User: The target is a response regulator receiver protein from Alphaproteobacteria.

Target sequence: MSSDAPDRILIVEDEDNIALALSHVLKREGMEVSRATDGEAGLKAIRDTRPDLVLLDVMLPTMSGYEVCQAVRADRELAGIKILIMTARGNAMEQRKGLALGADGFIAKPFDLSKLLERTRALLAGEAESSNA

Starting nanobody, numbered sequentially along the chain: QVQLVESGGGLVQAGGSLRLSCAASGISSTILVMAWYRQDPGKQRALVARILDFGRADYDDSVKGRFTISRDNAKNTVHLQMNSLKPEDTAVYYCNAVWASSVRGYWGQGTQVTVSS

A model of the two together, with the target as the first chain:
């Protein structure tokens, strides 16, 4: 049922209990969820599976979330994938850096799950509207 | 002003039991995950058991069948029933929690468990 297929979310997060909490809530919202534990694994998963949205931590082993975001945007076949950056460094300079690298949104840790869900659905809805053109 | 207060540690003979408790306060939203970790000197904290708000529990293989994690959502309290204790269970045990309104790892100060042979 292609029109009713769940949105596919990739979580790139090295802290297991945070990833578990996010995965549990997103699945309850009807999404398909997968996880990568470091930046290189995250980028490989993005290339292999083409998720609809990536929840991307910045401070990751092997490859930073900013480097992952930059690599995704440099690849024309991946450039449309939505990216929401999650970071402990929520100041205005870090937000500007993430957006300049092409992230679609930014959320500072600690964050409220309801705000994360709200942002996630807004980003996914924007992609659906573009596909109607 | 998040507080995670562990209790129930102490000295026990091998084969004995202890019950650890952790009371969580300071944030009124749902606690999505509560967990017990252990730390040996010079090592990183390692997961022992965790429990989600709807009751699913996960255990490290070394404690399956001996330890049981449970939580009381009304009191925001998590417990670890530790049975058939072995000297290798000796460690500092830490409570960990993740709140819905404040997603990050929060940690208690730890409680010592010592199992004599």
């Amino acid at each position: 049922m292609s029109s009713d297929a769940p949105d596919r979310i990739l979580i790139v997060e090295d802290e297991d209990n945070i990833a578990l909490a996010l995965s549990h809530v997103l699945k309850r919202e009807g999404m398909e969820v997968s996880r990568a534990t470091d930046g290189e694994a995250g980028l490989k998963a993005i290339r292999d599976t083409r998720p609809d949205l990536v929840l991307l931590d910045v401070m990751l082993p092997t490859m930073s979330g900013y480097e992952v975001c930059q690599a995704v945007r440099a690849d024309r076949e991946l450039a449309g994938i939505k990216i929401l950056i999650m970071t402990a460094r929520g100041n205005a300079m870090e937000q500007r850096k993430g957006l300049a690298l092409g992230a679609d949104g930014f959320i500072a840790k600690p964050f409220d799950l309801s705000k994360l869900l709200e942002r996630t659905r807004a980003l996914l809805a924007g992609e659906a509207e573009s596909s109607n053109a | 002003q998040v507080q995670l207060v562990e209790s129930g540690g102490g000295l026990v003979q091998a084969g004995g039991s202890l019950r650890l408790s952790c009371a969580a306060s300071g944030i009124s939203s749902t606690i999505l995950v509560m967990a017990w970790y252990r730390q040996d000197p010079g090592k990183q904290r390692a997961l022992v058991a965790r429990i989600l708000d709807f009751g699913r529990a996960d255990y490290d293989d070394s404690v399956k069948g001996r330890f049981t994690i449970s939580r009381d959502n009304a009191k925001n309290t998590v417990h670890l029933q530790m049975n058939s204790l072995k000297p290798e269970d000796t460690a500092v045990y830490y409570c960990n929690a993740v709140w819905a309104s404040s997603v990050r790892g929060y940690w208690g100060q730890g409680t010592q468990v010592t199992v004599s042979s």

All structures and outcomes here are predicted rather than measured.

What does the nanobody mutation R50->I do?

Reply: R50, in CDR2, hydrogen-bonds to target N17 and rests against target L20. The mutant underperforms in silico, with no reliable placement on the target. Isoleucine is shorter and its side chain cannot hydrogen-bond, which probably costs the link to N17.

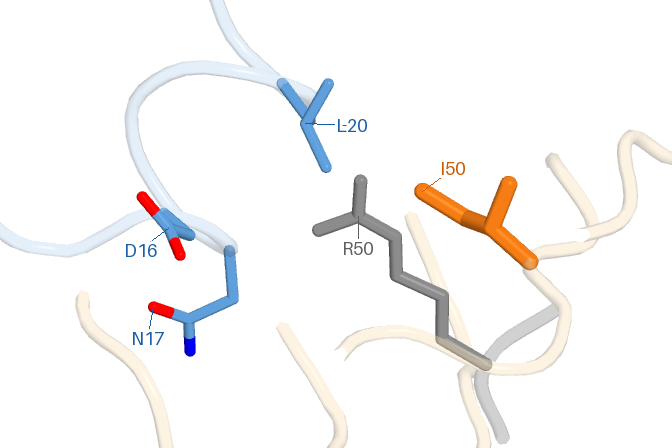
R50->I near target D16, N17 and L20, with the old side chain gray, the new one orange and target residues blue. Here and below, any dashes link polar atoms that lie close in one sampled model; the text follows the consensus of the predictions, so the two can differ.

User: What about D58->L/S101->R?

Reply: D58 in CDR2 grazes target L20, and S101 in CDR3 grazes target F111 and D112. This pair comes out behind in the prediction. No dependable complex emerges, and such faint original contacts do not explain why.

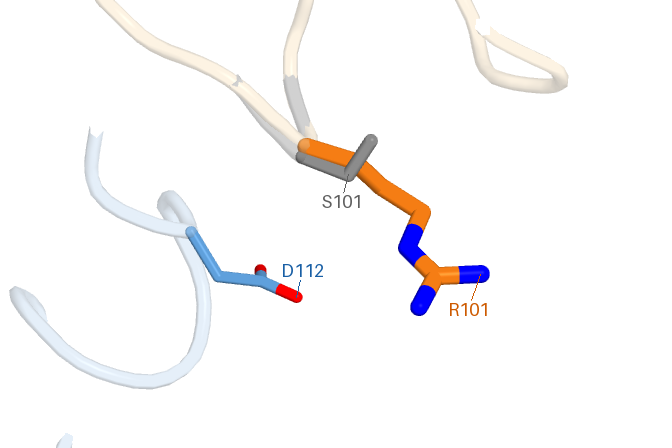
S101->R beside target D112.

User: How does F54->L/V98->S fare?

Reply: F54 in CDR2 lies against target H24, and V98 in CDR3 against target N17. The modelled interface deteriorates sharply, leaving the binding orientation uncertain. A small polar serine may leave a gap beside N17, but the two effects cannot be separated.

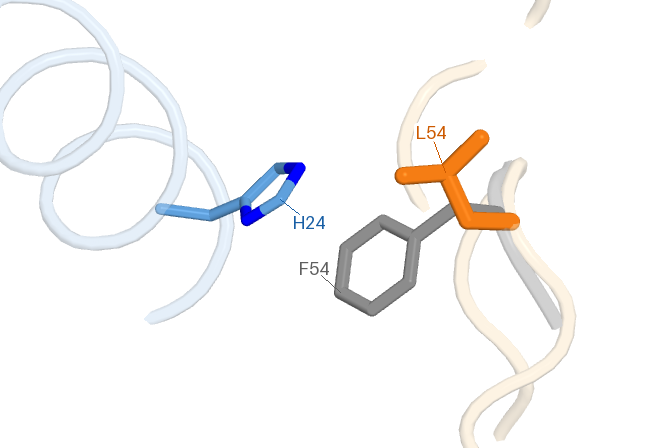
F54->L near target H24, with the mutant laid onto the earlier design's pose.

User: And S101->Y alone?

Reply: S101 only brushes target F111 and D112. Tyrosine here is expected to reduce affinity, and the mutant has no convincing docked position. Since the arginine-containing pair also falls behind, this spot may suit a small side chain.

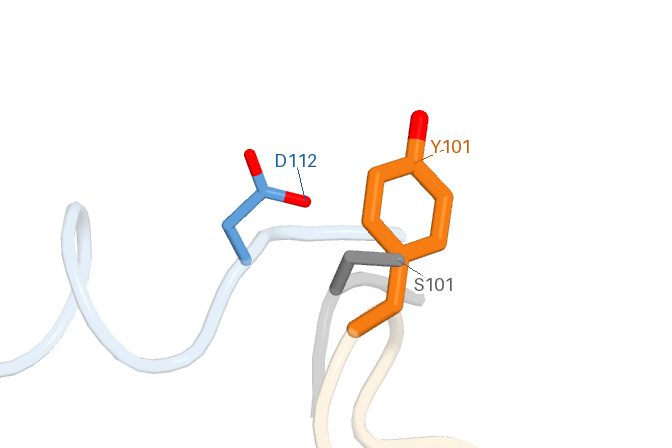
S101->Y beside target D112.

User: What happens with A100->S/S102->D?

Reply: In CDR3, A100 forms a backbone-to-backbone hydrogen bond with target L113, while S102 skims target P110 and F111. The mutant underperforms in silico, and its contacts cannot be assigned reliably. Added polarity and charge may be a poor match for this hydrophobic patch.

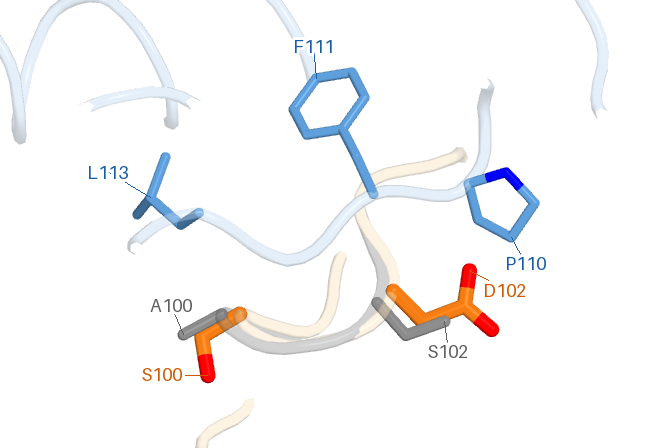
A100->S/S102->D with target P110, F111 and L113.

User: What does G105->N do?

Reply: G105, in CDR3, makes only glancing contact with target I18. The modelled interface improves, and this mutant replaces the start as the running best. N105 hydrogen-bonds to target E15 and packs against I18, which binder V98 now meets too. The amide side chain probably reaches surface that glycine leaves unused.

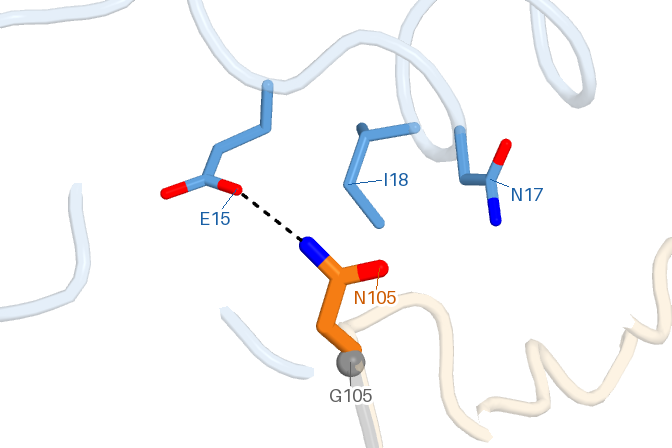
G105->N with target E15, N17 and I18.

User: And V98->I/R104->Y on top of that?

Reply: In CDR3, V98 sits against target I18 and R104 against target P110. The pair comes out ahead in the prediction, so both mutations carry forward. I98 touches target N17 as well as I18, and Y104 keeps the P110 contact. Isoleucine's extra carbon may fill space, and aromatic rings often stack well on proline, but either mutation could account for the gain.

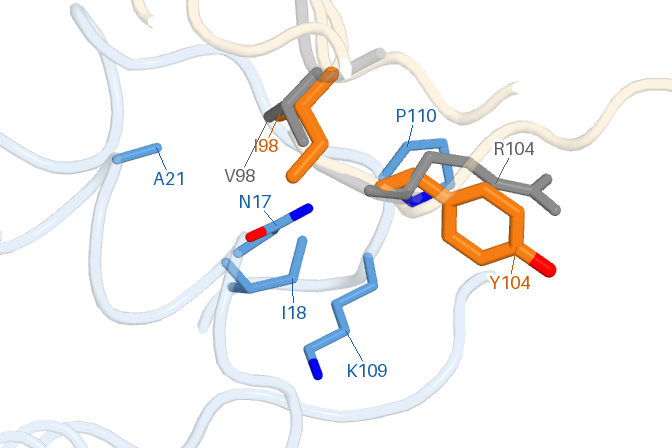
V98->I/R104->Y with target N17, I18, A21, K109 and P110.

User: How about V33->T?

Reply: V33, in CDR1, contacts target N17 and A21. This mutation is expected to reduce affinity. T33 keeps only A21. Binder Y37 and R50 lose their hydrogen bonds to N17, although N105 gains one, and binder L52 slips off target L20. Replacing a methyl with a hydroxyl seems to unsettle the network around N17.

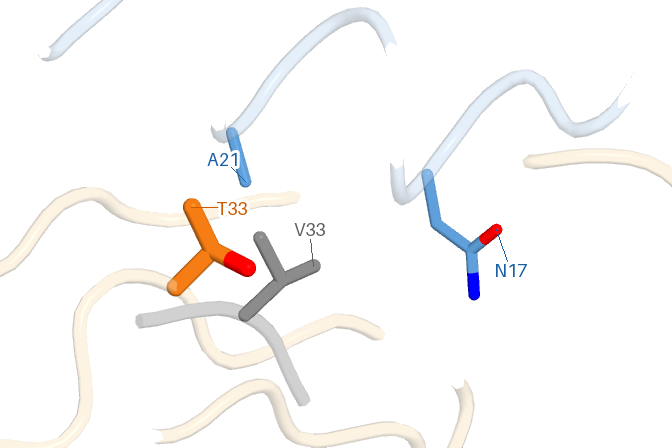
V33->T with target N17 and A21.

User: What comes of F54->W?

Reply: F54 leans on target H24. The prediction is essentially unchanged, so the running best keeps phenylalanine. W54 meets the same histidine, and its larger ring apparently adds nothing useful.

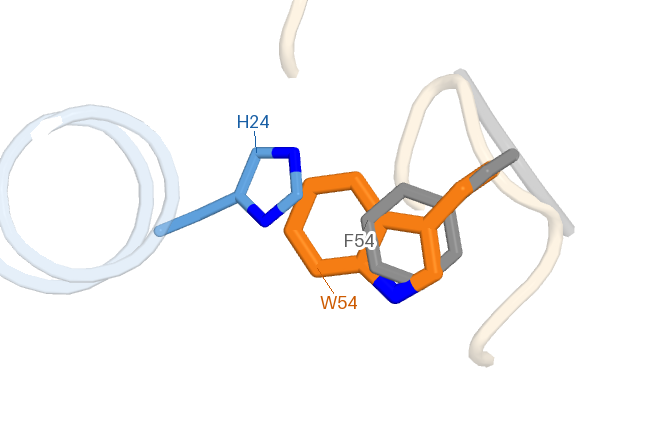
F54->W beside target H24.

User: And L52->H/D58->E?

Reply: In CDR2, L52 covers target L20 and H24, while D58 lightly touches L20. The mutant falls far behind in the prediction. H52 loses H24 and merely grazes L20, and E58 stays peripheral. Lost hydrophobic packing at position 52 is the likelier cause, though it is not isolated.

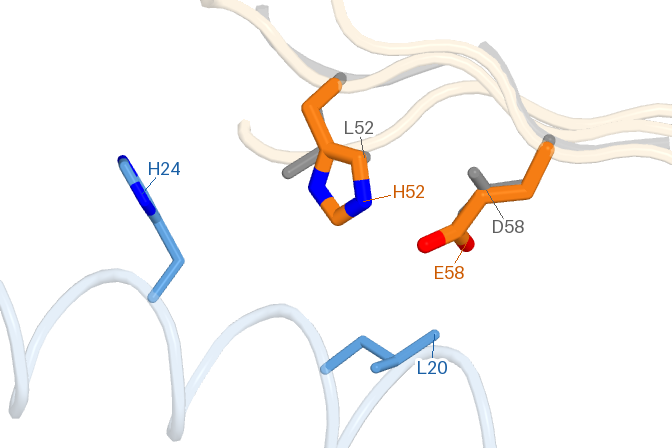
L52->H/D58->E with target L20 and H24.

User: What about Y104->R/N105->Q?

Reply: Y104 rests on target P110, and N105 hydrogen-bonds to target E15 while touching I18. This mutant underperforms the running best in silico. R104 and Q105 keep those same partners, so the contacts do not explain the drop.

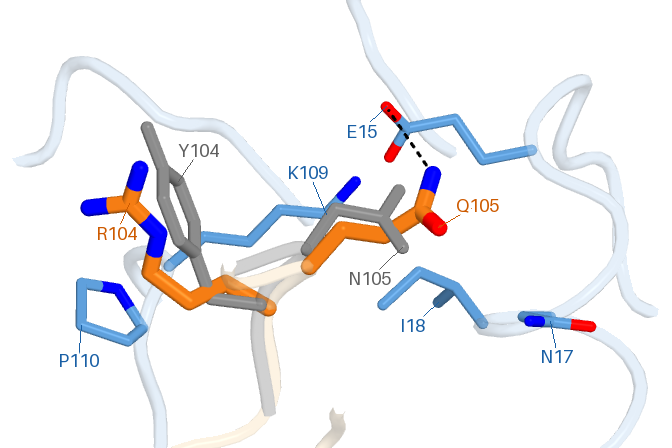
Y104->R/N105->Q with target E15, N17, I18, K109 and P110.

User: How does F54->D fare?

Reply: The F54 ring lies against target H24. Aspartate is expected to enhance affinity, and it joins the running best. D54 itself hardly reaches H24, but neighbouring binder D53 now hydrogen-bonds to it and forms a salt bridge with target R28. Binder V33 gains contact with target L20, while V103 loses target L113. Removing the ring may let CDR2 settle with D53 facing these polar partners.

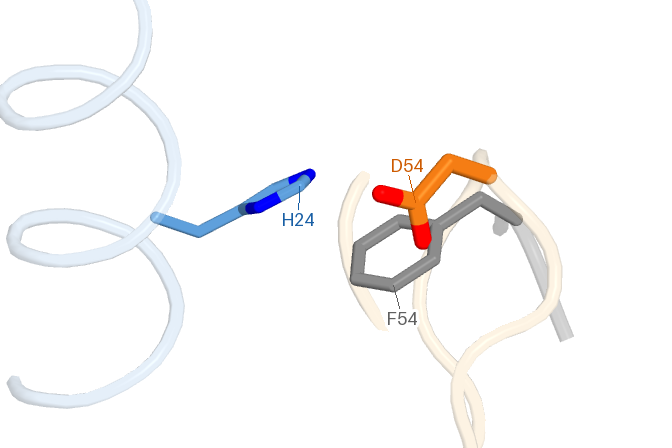
F54->D beside target H24.

User: What does D53->E do?

Reply: D53 holds target H24 by a hydrogen bond and R28 by a salt bridge. The mutant comes out about level in the prediction, so D53 stays. E53 makes both interactions, suggesting that the carboxylate matters more than side-chain length. Binder V103 replaces L32 against target L113, and binder I98 loses target A21.

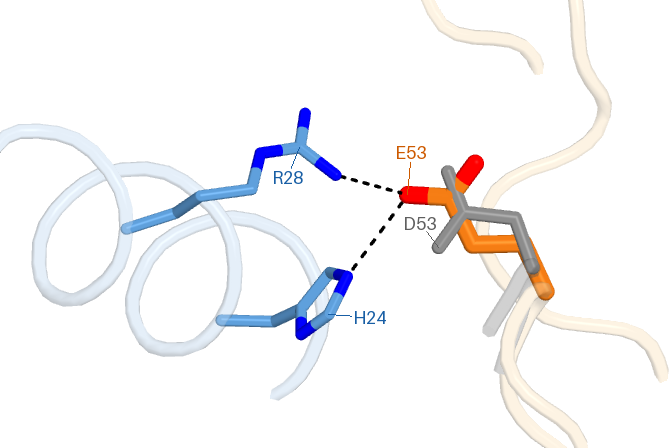
D53->E with target H24 and R28.

User: And L32->N/R50->Y?

Reply: L32, in CDR1, nestles among target A21, V25 and L113, while R50 hydrogen-bonds to target N17 and touches L20. The modelled interface deteriorates severely, with no trustworthy bound arrangement. Asparagine probably suits that hydrophobic patch poorly, and tyrosine may not reproduce arginine's bond. Either could dominate.

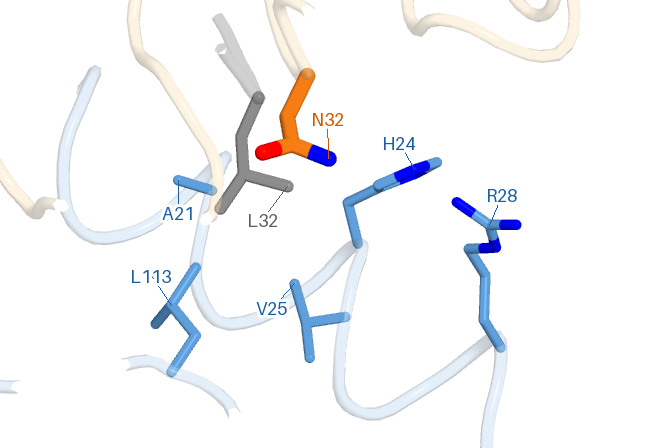
L32->N with target A21, H24, V25, R28 and L113.

User: What happens with A100->L/V103->L?

Reply: These CDR3 residues make backbone hydrogen bonds, A100 with target L113 and V103 with target F111, and V103 also packs against target I18 and F111. The pair comes out behind in the prediction. Both bonds persist, both leucines touch L113, and L103 also reaches target L22. However, binder L32 loses target A21 and L113, and R50 loses its bond to target N17, although N105 gains one. The added bulk may displace neighbours that already fit.

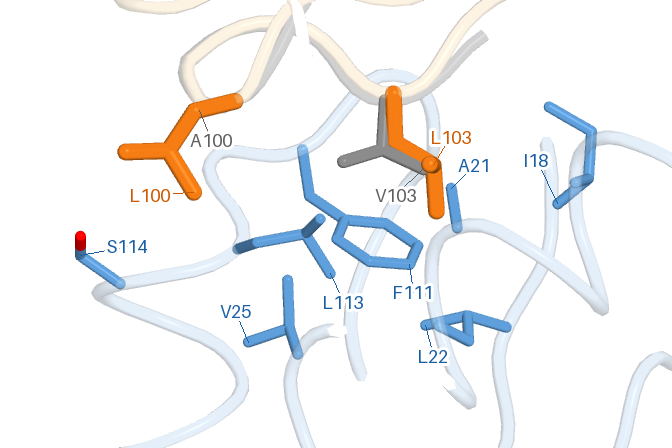
A100->L/V103->L with target I18, A21, L22, V25, F111, L113 and S114.

User: How about Y106->D?

Reply: Y106, in CDR3, just brushes target P110. The mutation is expected to reduce affinity greatly. D106 has no consistent target contact, and binder V103 comes away from target I18. The tyrosine may support the loop's shape, which would explain a large effect from so little direct contact.

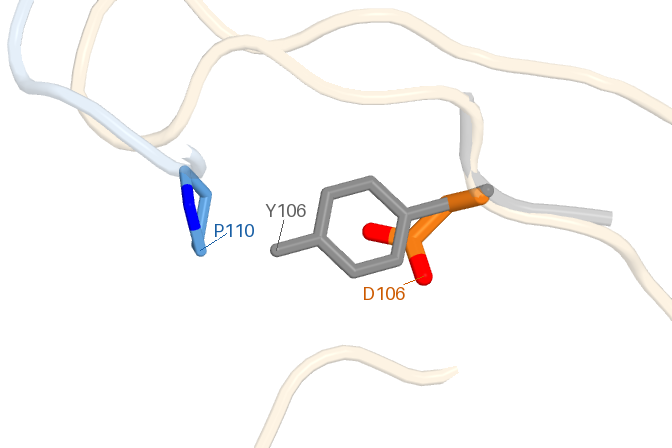
Y106->D near target P110.

User: Which design ranks highest overall?

Reply: The one carrying F54->D/V98->I/R104->Y/G105->N. It far outperforms the start in silico, and its interface is predicted with confidence.

Its sequence: QVQLVESGGGLVQAGGSLRLSCAASGISSTILVMAWYRQDPGKQRALVARILDDGRADYDDSVKGRFTISRDNAKNTVHLQMNSLKPEDTAVYYCNAIWASSVYNYWGQGTQVTVSS

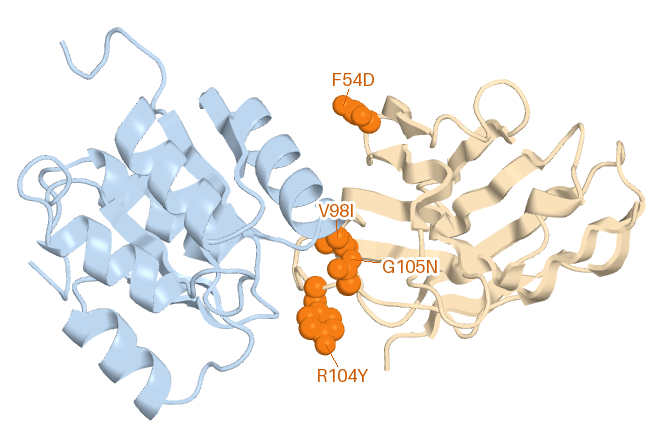
The whole final complex, with the target pale blue, the binder pale orange and side chains that differ from the start as orange spheres.

User: What does this target want from a binder?

Reply: The predictions favor hydrogen-bonding side chains around target N17, supplied by binder Y37, R50 and N96, with snug hydrophobic packing nearby. Binder L32, V33, L52 and I98 provide that packing along the target helix from N17 to V25. At target H24 and R28, they favor an acidic residue at binder position 53, with aspartate rather than an aromatic ring at 54. Binder R56 also hydrogen-bonds to H24.

In CDR3, they favor compact A100 and V103, whose backbones pair with target L113 and F111, along with Y104 on target P110, whose benefit is seen only together with other changes. Asparagine is preferred to glycine at 105, against target I18, although its bond to E15 is absent from the final model.

The predictions argue against threonine at binder position 33, isoleucine at 50, bulk at 101 and aspartate in place of Y106. Less certainly, because the evidence comes from paired mutations, they disfavor polar replacements at 32, 52 and 98, added polarity at 100 and 102, and enlarging 100 and 103 together.